Q: What is the target?

A: It is a DUF721 domain-containing protein from Candidatus Kryptonia, possibly just one domain of it. The binder is an 84-residue helical minibinder.

Q: The target sequence is: MRKKGPTLLGEVLIELLKELGIEHKVKEEMALSCWGEVVGPYIARVSFAERVENGVLYVKVENPSWKHHLFMLRREIIKKINDHLKSNAIKEIVFIDVGQNFKNKV
The starting binder is: SLDELVAIVRRIKNEPPAEALEAFFDLIDWFAQAMKDDPEVQRAGRRLRREAKKKNREGPLTKAEVKDFVAKFLGVVYVELPKQ

Predicted complex (target, then binder):
């Protein structure tokens, strides 16, 4: 049975990514888009995958307590992301505390 | 149409940075229409257009920087595409 074509756009897009030479970068960026699916709804509610640079995934986290919990899980999360994408595009996660300010300044 | 999409990507690939940036905006618009019911694509398109314009104001973007924006956008699009 030949593959159905409801995602012909996806096949065309893959060829275009090769022409642009950005396949590896797109795989890194896909990790951002799948964050919630990989980590689950509880973690996704308190975190946000912001960007990827050179295999490093930057994740904003609501508060220091969640930052510490996710740091302890980081290796498992990296493995899940890469397994989900069938790649090794993500090498490290950096957690950023969005509530962290250097003083209560106006 | 797919012919329009291919033409947009060719402009990104082959043209100088300023035209490639305009083609990136056309790419956003193409997918905004093609995937009009997908809020993640719409949100990413608005965010990345804004970020690209802001950075371009600070100094003309290079082709590599335009391609980085393209990759950021397409990472969202590709994950949101329907699968079998």
């Amino acid at each position: 049975m030949r593959k159905k074509g409801p995602t012909l756009l996806g096949e065309v897009l893959i060829e275009l990514l090769k022409e642009l030479g950005i396949e590896h970068k797109v795989k890194e960026e896909m990790a951002l888009s799948c964050w919630g699916e990989v980590v689950g709804p509880y973690i996704a509610r308190v975190s946000f995958a912001e960007r990827v640079e050179n295999g490093v995934l930057y994740v904003k986290v609501e508060n220091p307590s969640w930052k510490h919990h996710l740091f302890m899980l980081r290796r498992e999360i990296i493995k899940k992301i890469n397994d989900h994408l069938k790649s090794n595009a993500i090498k490290e996660i950096v957690f950023i505390d969005v509530g962290q300010n250097f003083k209560n300044k106006v | 149409s797919l012919d329009e999409l291919v033409a947009i990507v060719r402009r990104i690939k082959n043209e100088p940075p300023a035209e490639a940036l305009e083609a990136f905006f056309d790419l956003i618009d193409w997918f905004a229409q093609a995937m009009k019911d997908d809020p993640e694509v719409q949100r990413a398109g608005r965010r990345l257009r804004r970020e690209a314009k802001k950075k371009n104001r600070e100094g003309p973007l290079t082709k590599a920087e335009v391609k980085d924006f393209v990759a950021k956008f397409l990472g969202v699009v590709y994950v949101e595409l329907p699968k079998q």
Where do they meet?

A: The site is mostly helical. The target offers a hydrophobic stretch, including Leu9, Leu13, Leu16, Leu17, Leu20, Ile22, Val26 and Met30, alongside polar Glu19, Lys25, Glu29, Ser33 and Glu37. The binder covers it with helices 1 and 4, helped by helix 2. All structures and binding outcomes here are computed predictions, with no affinity measurements behind them.

Q: Would you expect p.Lys13Phe + p.Phe31His + p.Lys67Met to loosen the binder's hold?

A: Yes, the predicted hold is far looser. Originally, binder Lys13 lies against target Glu19 and Leu20, binder Phe31 meets target Leu9, and binder Lys67 hydrogen-bonds to the backbone of target Leu20. Methionine cannot donate that bond, and histidine is more polar than phenylalanine, but the new placement is too uncertain to show what matters.

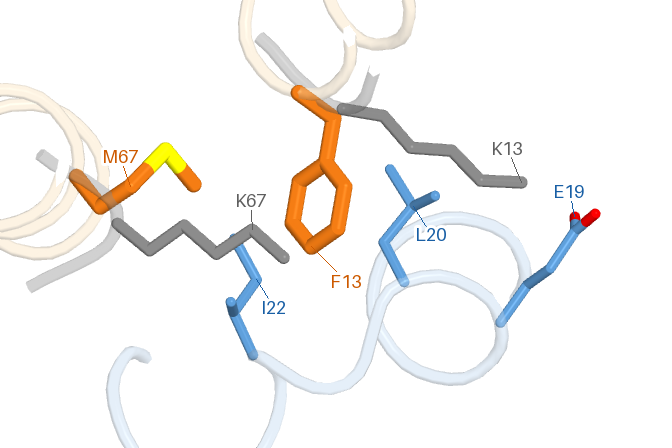
Close-up of p.Lys13Phe + p.Lys67Met near target Glu19, Leu20 and Ile22, with old side chains gray, new ones orange and target residues blue. The close-ups each come from a single predicted structure, whose polar contacts are dashed; some don't hold up in repeat predictions, and the text doesn't count them.

Q: How do you rate p.Val9Ile + p.Lys13Phe + p.Leu81Glu for binding?

A: Very harmful, by prediction. In the starting design, binder Val9 contacts target Leu16 and Leu20, and binder Leu81 contacts target Leu9. Putting a charge beside that leucine may be costly, as may losing binder Lys13 again, but no reliable arrangement emerges.

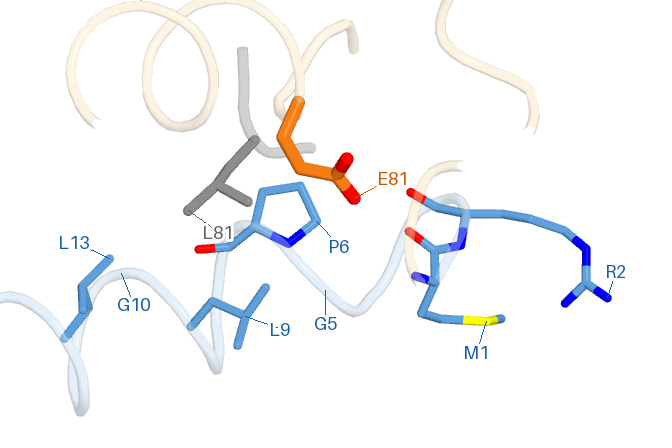
Close-up of p.Leu81Glu near target Pro6, Leu9, Gly10 and Leu13.

Q: Is binding impaired by p.Leu5Ala + p.Lys13Ser + p.Val70Ala?

A: Yes, predicted binding is impaired. Binder positions 5 and 70 lose target Leu16 and Ile22 respectively, and binder Ser13 only grazes target Leu20. The shorter side chains probably leave hydrophobic surface uncovered, despite a new salt bridge from binder Lys83 to target Glu37.

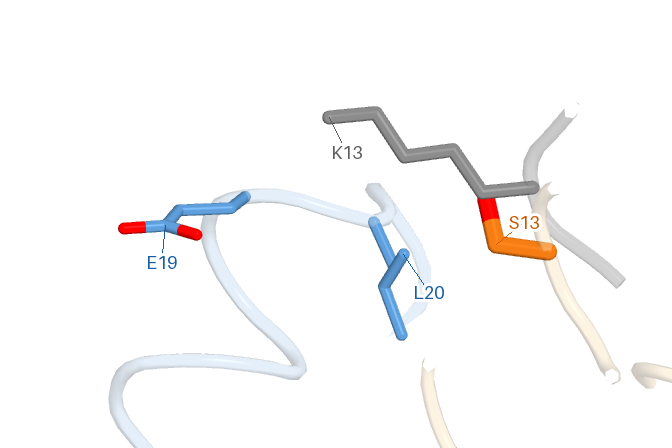
Close-up of p.Lys13Ser near target Glu19 and Leu20.

Q: Is the p.Lys72Tyr design a poorer binder than the current lead, still the starting sequence?

A: Yes, it is modelled as poorer. Either side chain at this helix 4 position rests against target Glu29, so contacts alone don't explain the drop. Lysine's positive charge may suit that acidic neighbor better.

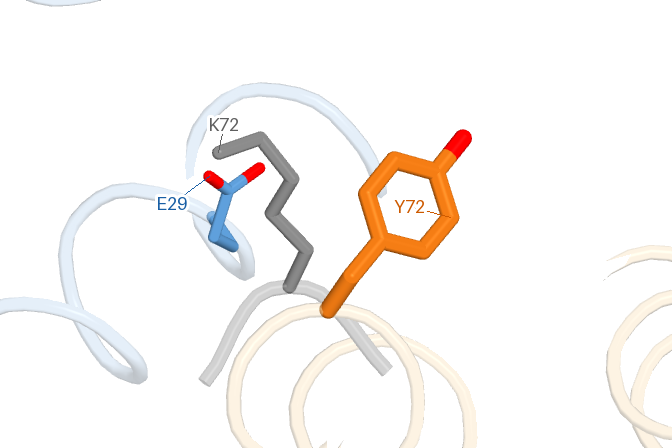
Close-up of p.Lys72Tyr beside target Glu29.

Q: Is p.Lys67Ile + p.Val79His + p.Leu81Thr worth pursuing?

A: No, it is predicted to bind much worse. Binder Ile67 cannot hydrogen-bond to target Leu20, and binder Thr81 loses target Leu9. Binder His79 exchanges target Met30 and Ser33 for Cys34 and a hydrogen bond to Glu37, while binder Leu74 slips off target Leu13. The new polar contacts apparently cannot repay these losses.

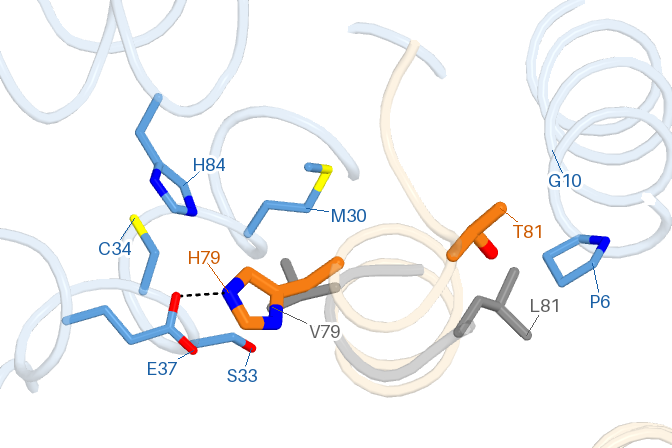
Close-up of p.Val79His + p.Leu81Thr near target Pro6, Gly10, Met30, Ser33, Cys34 and Glu37.

Q: Should p.Lys13Arg + p.Lys67Trp + p.Leu74Phe loosen the hold?

A: Yes, the computed hold loosens. Binder Phe74 adds target Ile22 and Val26 to the Leu13 and Leu17 that leucine reached. However, binder Trp67 lacks the backbone hydrogen bond to target Leu20, binder Arg13 loses target Glu19, and binder Ile12 leaves target Leu20. The mutations' separate effects are hidden in the combination.

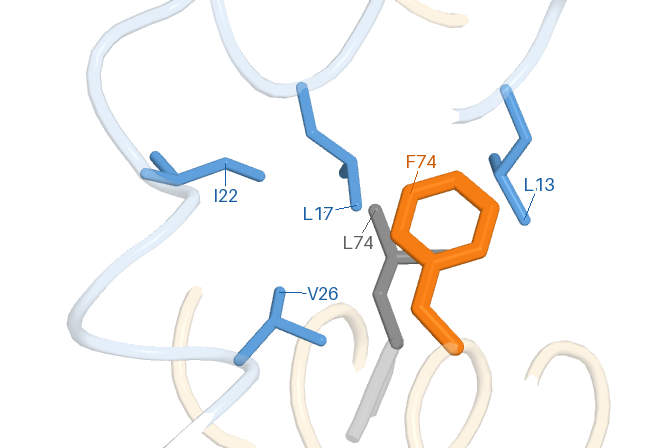
Close-up of p.Leu74Phe among target Leu13, Leu17, Ile22 and Val26.

Q: How does p.Val79Ile rate?

A: Most likely neutral for predicted binding, so the lead stays. Binder Ile79, late in helix 4, keeps target Met30 and Ser33 and adds Cys34. The extra carbon seems to fit without offering an advantage.

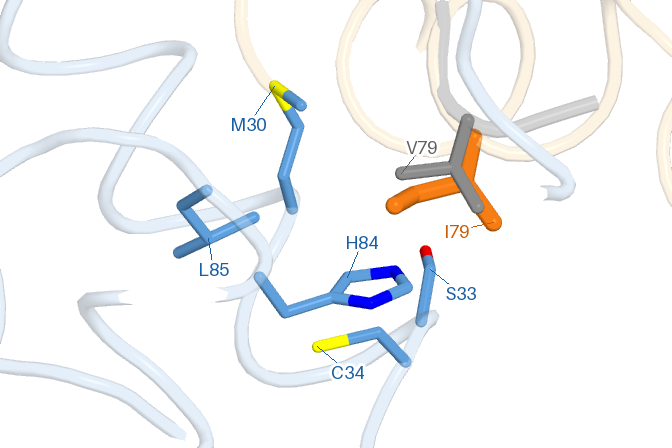
Close-up of p.Val79Ile near target Met30, Ser33 and Cys34.

Q: Does p.Leu74Phe alone impair binding?

A: Not at all. Predicted binding is enhanced, and this becomes the current lead. Binder Phe74 retains target Leu13 and Leu17 and reaches Val26, while binder Lys83 forms a salt bridge with target Glu37. The ring probably fills this hydrophobic patch more fully, which suggests that the earlier combination suffered from its mutations at binder positions 13 or 67.

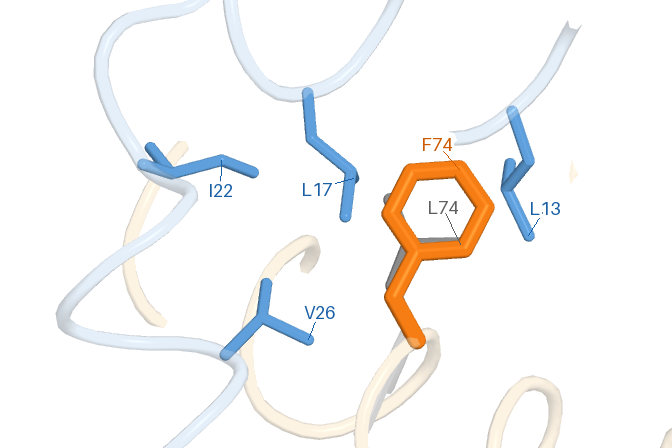
Close-up of p.Leu74Phe with target Leu13, Leu17, Ile22 and Val26.

Q: Is p.Val79Asn a poorer binder than this lead?

A: Yes, the prediction is poorer. Binder Asn79 loses target Met30 and only brushes Ser33. The hydrogen bond from the binder's Gly75 backbone to target Ser33 disappears, as does the bridge to target Glu37, although binder Lys72 gains one to target Glu29. Since valine and isoleucine both serve, this spot seems to prefer a nonpolar side chain.

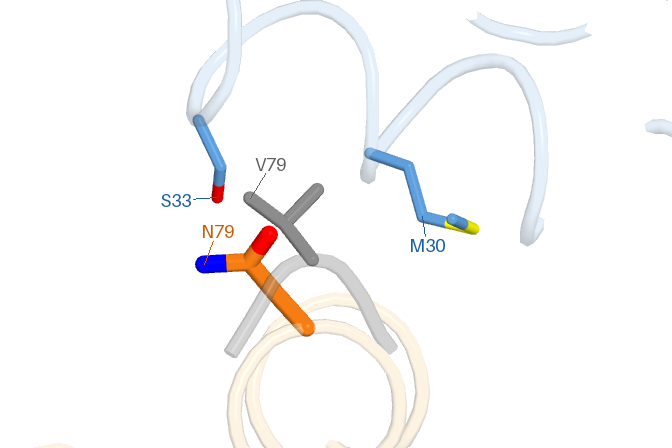
Close-up of p.Val79Asn near target Met30 and Ser33.

Q: Is p.Ala71Glu worth pursuing?

A: No, it is expected to bind worse. Binder Glu71 adds target Ile22 to alanine's Lys25 and Val26, but forms no salt bridge with that lysine. Meanwhile binder Lys67, Val70 and Lys72 lose their respective links to target Leu20, Ile22 and Glu29. A longer, charged side chain may disturb how helix 4 sits.

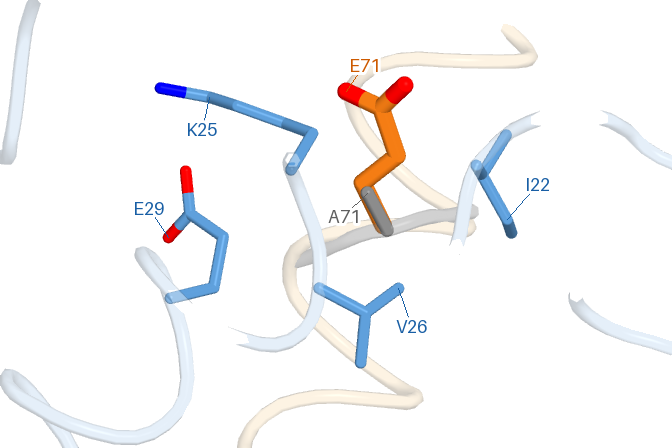
Close-up of p.Ala71Glu near target Ile22, Lys25, Val26 and Glu29.

Q: Would you expect p.Leu5Pro + p.Val6Trp + p.Tyr78Arg to loosen the hold?

A: Yes, it loosens in the prediction. The binder shifts, and its Arg78 abandons target Leu13, Ile14 and Met30 for polar bonds with Glu37 and His84. Binder Trp6 spreads from target Leu16 onto Glu15 and Glu19, while binder Pro5 scarcely reaches that leucine and may distort helix 1. Binder Lys67 also loses its contacts, so several causes are plausible.

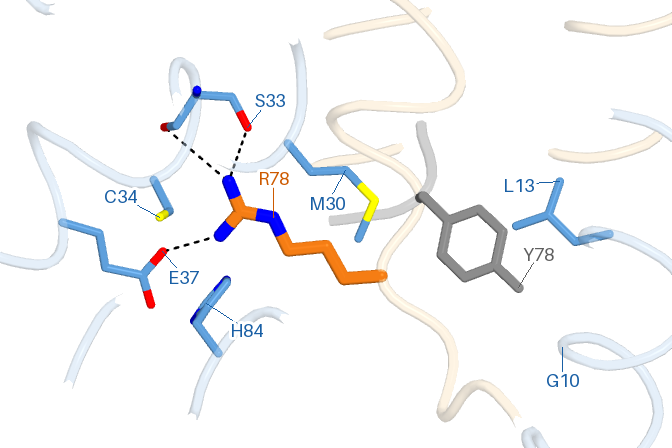
Close-up of p.Tyr78Arg near target Leu13, Met30, Glu37 and His84.

Q: How do you rate p.Tyr78Leu?

A: Most likely beneficial to predicted binding, and it joins p.Leu74Phe in the current lead. Binder Leu78 keeps target Leu13 and Met30 but gives up Ile14, while binder Val79 gains target Cys34. A smaller side chain without a hydroxyl may settle more comfortably into this hydrophobic spot.

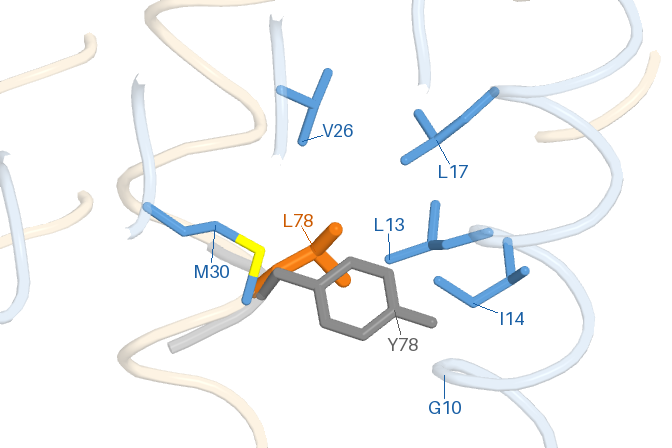
Close-up of p.Tyr78Leu near target Leu13, Ile14 and Met30.

Q: Is binding impaired by p.Lys67Leu + p.Val70Ala + p.Gly75Val?

A: Yes, modelled binding is impaired. Binder Leu67 touches target Leu20 without the hydrogen bond, and both it and binder Ala70 lose target Ile22. Binder Val75 contacts target Val26, Glu29 and Met30 in place of glycine's backbone bond to Ser33. Added bulk there may prevent a close approach, though that mutation is not isolated.

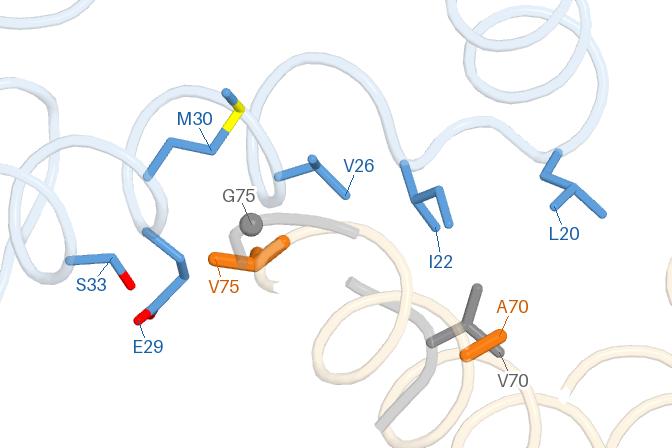
Close-up of p.Gly75Val + p.Val70Ala near target Ile22, Val26, Glu29, Met30 and Ser33.

Q: Is p.Leu5Ile + p.Arg10Ile + p.Asp68Asn a poorer binder than the current lead?

A: No, it is predicted to be better, and all three mutations carry forward. Binder Ile10 gives up arginine's salt bridge to target Glu19, which binder Lys13 takes over. Binder Ile5 only skims target Leu13 and Leu16, and binder Asn68 lightly meets target Lys25. Binder Leu2 gains target Leu9, and binder Ala71 gains target Ile22. The benefit may come from this resettling, but no single mutation can claim it.

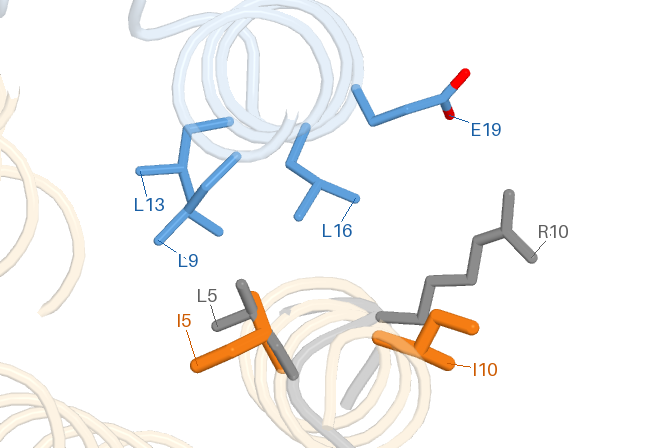
Close-up of p.Leu5Ile + p.Arg10Ile near target Leu9, Leu13, Leu16 and Glu19.

Q: Is the reversion p.Leu78Tyr worth pursuing?

A: No, it is computed to bind far worse. Binder Tyr78 touches more of the target, adding Gly10 and Ile14 to Leu13 and Met30, yet binder Leu2 loses target Leu9. As before, leucine wins the direct comparison, perhaps because the ring crowds the site.

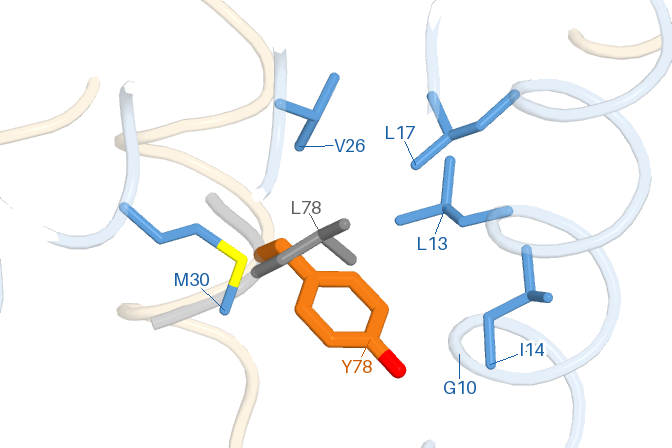
Close-up of p.Leu78Tyr near target Gly10, Leu13, Ile14 and Met30.

Q: Should p.Val6Ala + p.Leu78Ser + p.Val79Ser loosen the hold?

A: Yes, the predicted hold loosens greatly. Binder Ala6 loses target Leu16, binder Ser78 loses target Leu13, and binder Ser79 retains only faint contact with target Met30 and Ser33. The binder's Gly75 hydrogen bond goes too. These small side chains probably leave gaps along both helices.

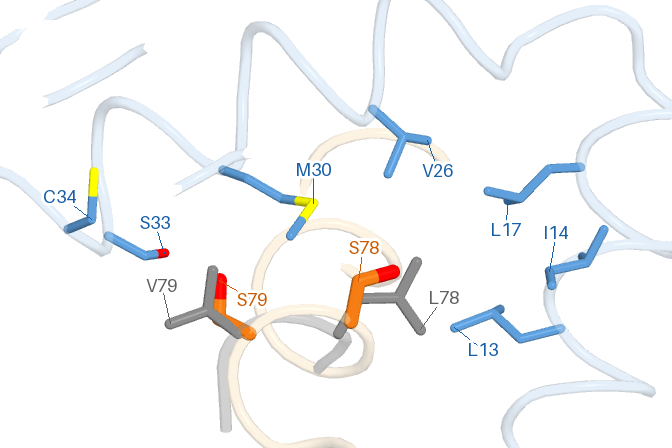
Close-up of p.Leu78Ser + p.Val79Ser near target Leu13, Met30, Ser33 and Cys34.

Q: What is your rating for p.Ile5Leu + p.Glu51Arg + p.Val79Ser?

A: Most likely harmful to predicted binding. Binder Leu5 regains firm contact with target Leu16, and binder position 51, in helix 3, has no lasting target contact either way. Binder Ser79 loses target Cys34 and most of its hold on Met30 and Ser33, and the Gly75 bond again disappears. That echoes the asparagine result, making serine a plausible but unproven cause.

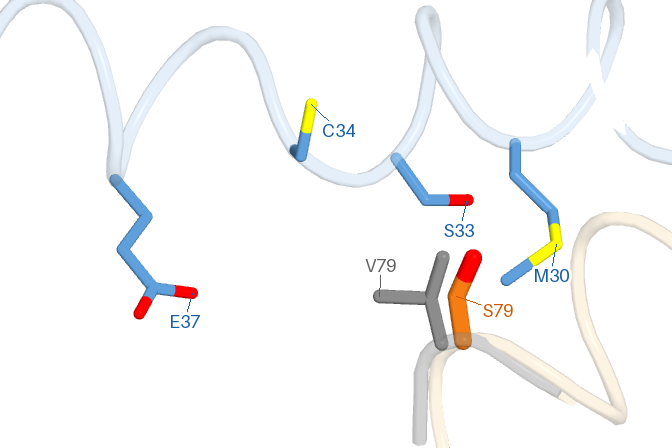
Close-up of p.Val79Ser near target Met30, Ser33, Cys34 and Glu37.

Q: Does p.Ala71Leu + p.Lys72Tyr + p.Pro82Ser impair binding?

A: Yes, severely, according to the prediction. In the lead, binder Ala71 sits against target Ile22 and Lys25, binder Lys72 meets target Glu29, and binder Pro82 makes no consistent contact. The new design has no dependable placement to inspect. Leucine may crowd binder position 71, and p.Lys72Tyr was already unfavorable alone.

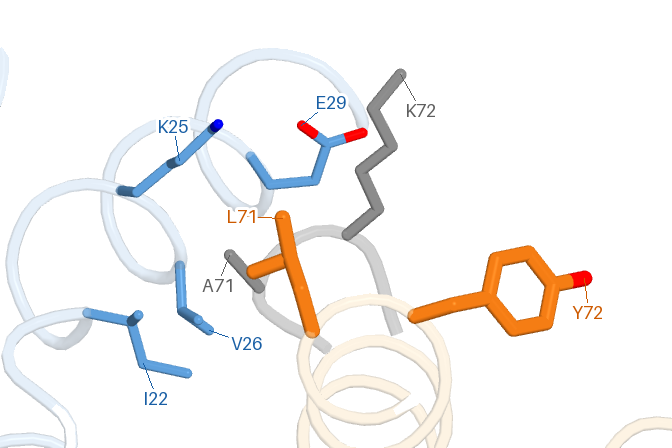
Close-up of p.Ala71Leu + p.Lys72Tyr near target Ile22, Lys25, Val26 and Glu29.

Q: Is p.Val70Leu + p.Lys72Gly + p.Leu78Ala a poorer binder than the current lead?

A: Yes, it is predicted to be far poorer. Binder Leu70 only grazes target Leu20 and Ile22, binder Gly72 hardly reaches target Glu29, and binder Ala78 keeps target Met30 but loses Leu13. Helix 2 gains contacts with target Leu16, apparently without compensating. Glycine may also destabilize helix 4.

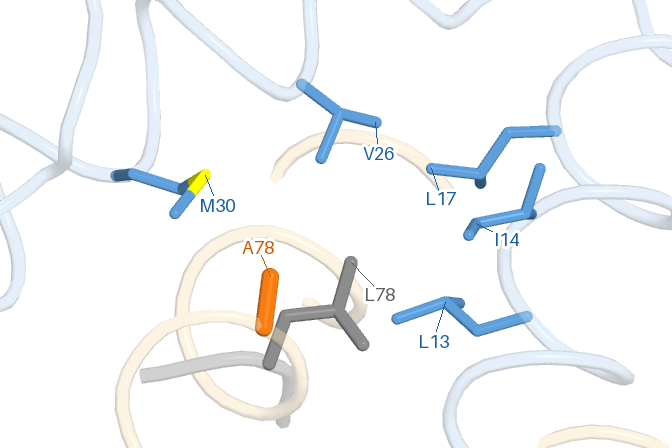
Close-up of p.Leu78Ala near target Leu13, Ile14, Leu17, Val26 and Met30.

Q: Which design comes out best overall?

A: The one carrying p.Leu5Ile + p.Arg10Ile + p.Asp68Asn + p.Leu74Phe + p.Tyr78Leu. It is predicted to bind far better than the start, with a confidently modelled interface.
Its sequence is: SLDEIVAIVIRIKNEPPAEALEAFFDLIDWFAQAMKDDPEVQRAGRRLRREAKKKNREGPLTKAEVKNFVAKFFGVVLVELPKQ

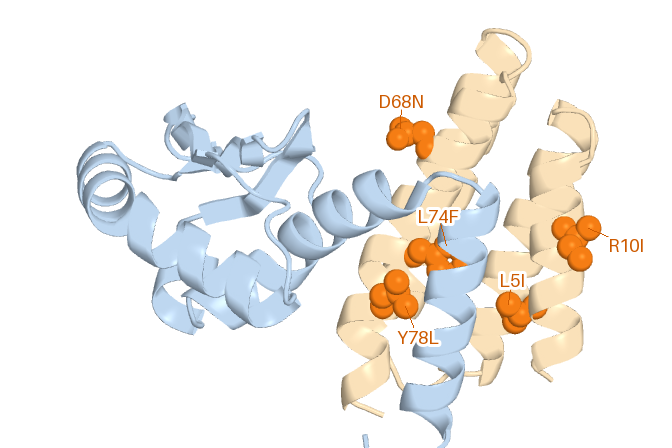
The whole final complex, with the target pale blue, the binder pale orange and the side chains that differ from the start as orange spheres.

Q: What does this target want from a binder?

A: The predictions favor well-fitted hydrophobic side chains along helix 4. Single mutations support phenylalanine at binder position 74, against target Leu13, Leu17 and Val26; leucine at 78, against target Leu13 and Met30; and valine or isoleucine at 79, against target Met30, Ser33 and Cys34. They also favor keeping binder Ala71 small and uncharged, and binder Lys72 beside target Glu29.

Other support comes from combined mutations or modelled contacts and is less certain. Binder Leu2, Val6, Val9, Ile12, Trp30, Phe31, Val70 and Leu81 cover the target's leucines and Ile22, and binder Gly75 brings its backbone close to target Ser33. Binder Lys13 and Lys83 pair with target Glu19 and Glu37, while binder Lys67 hydrogen-bonds to the backbone of target Leu20.

The predictions discourage tyrosine at binder positions 72 and 78, glutamate at 71 and polar residues at 79. More tentatively, they argue against shrinking the hydrophobic side chains or replacing binder Lys67. An added contact is not enough in itself, and the fit of the surrounding interface seems to matter more.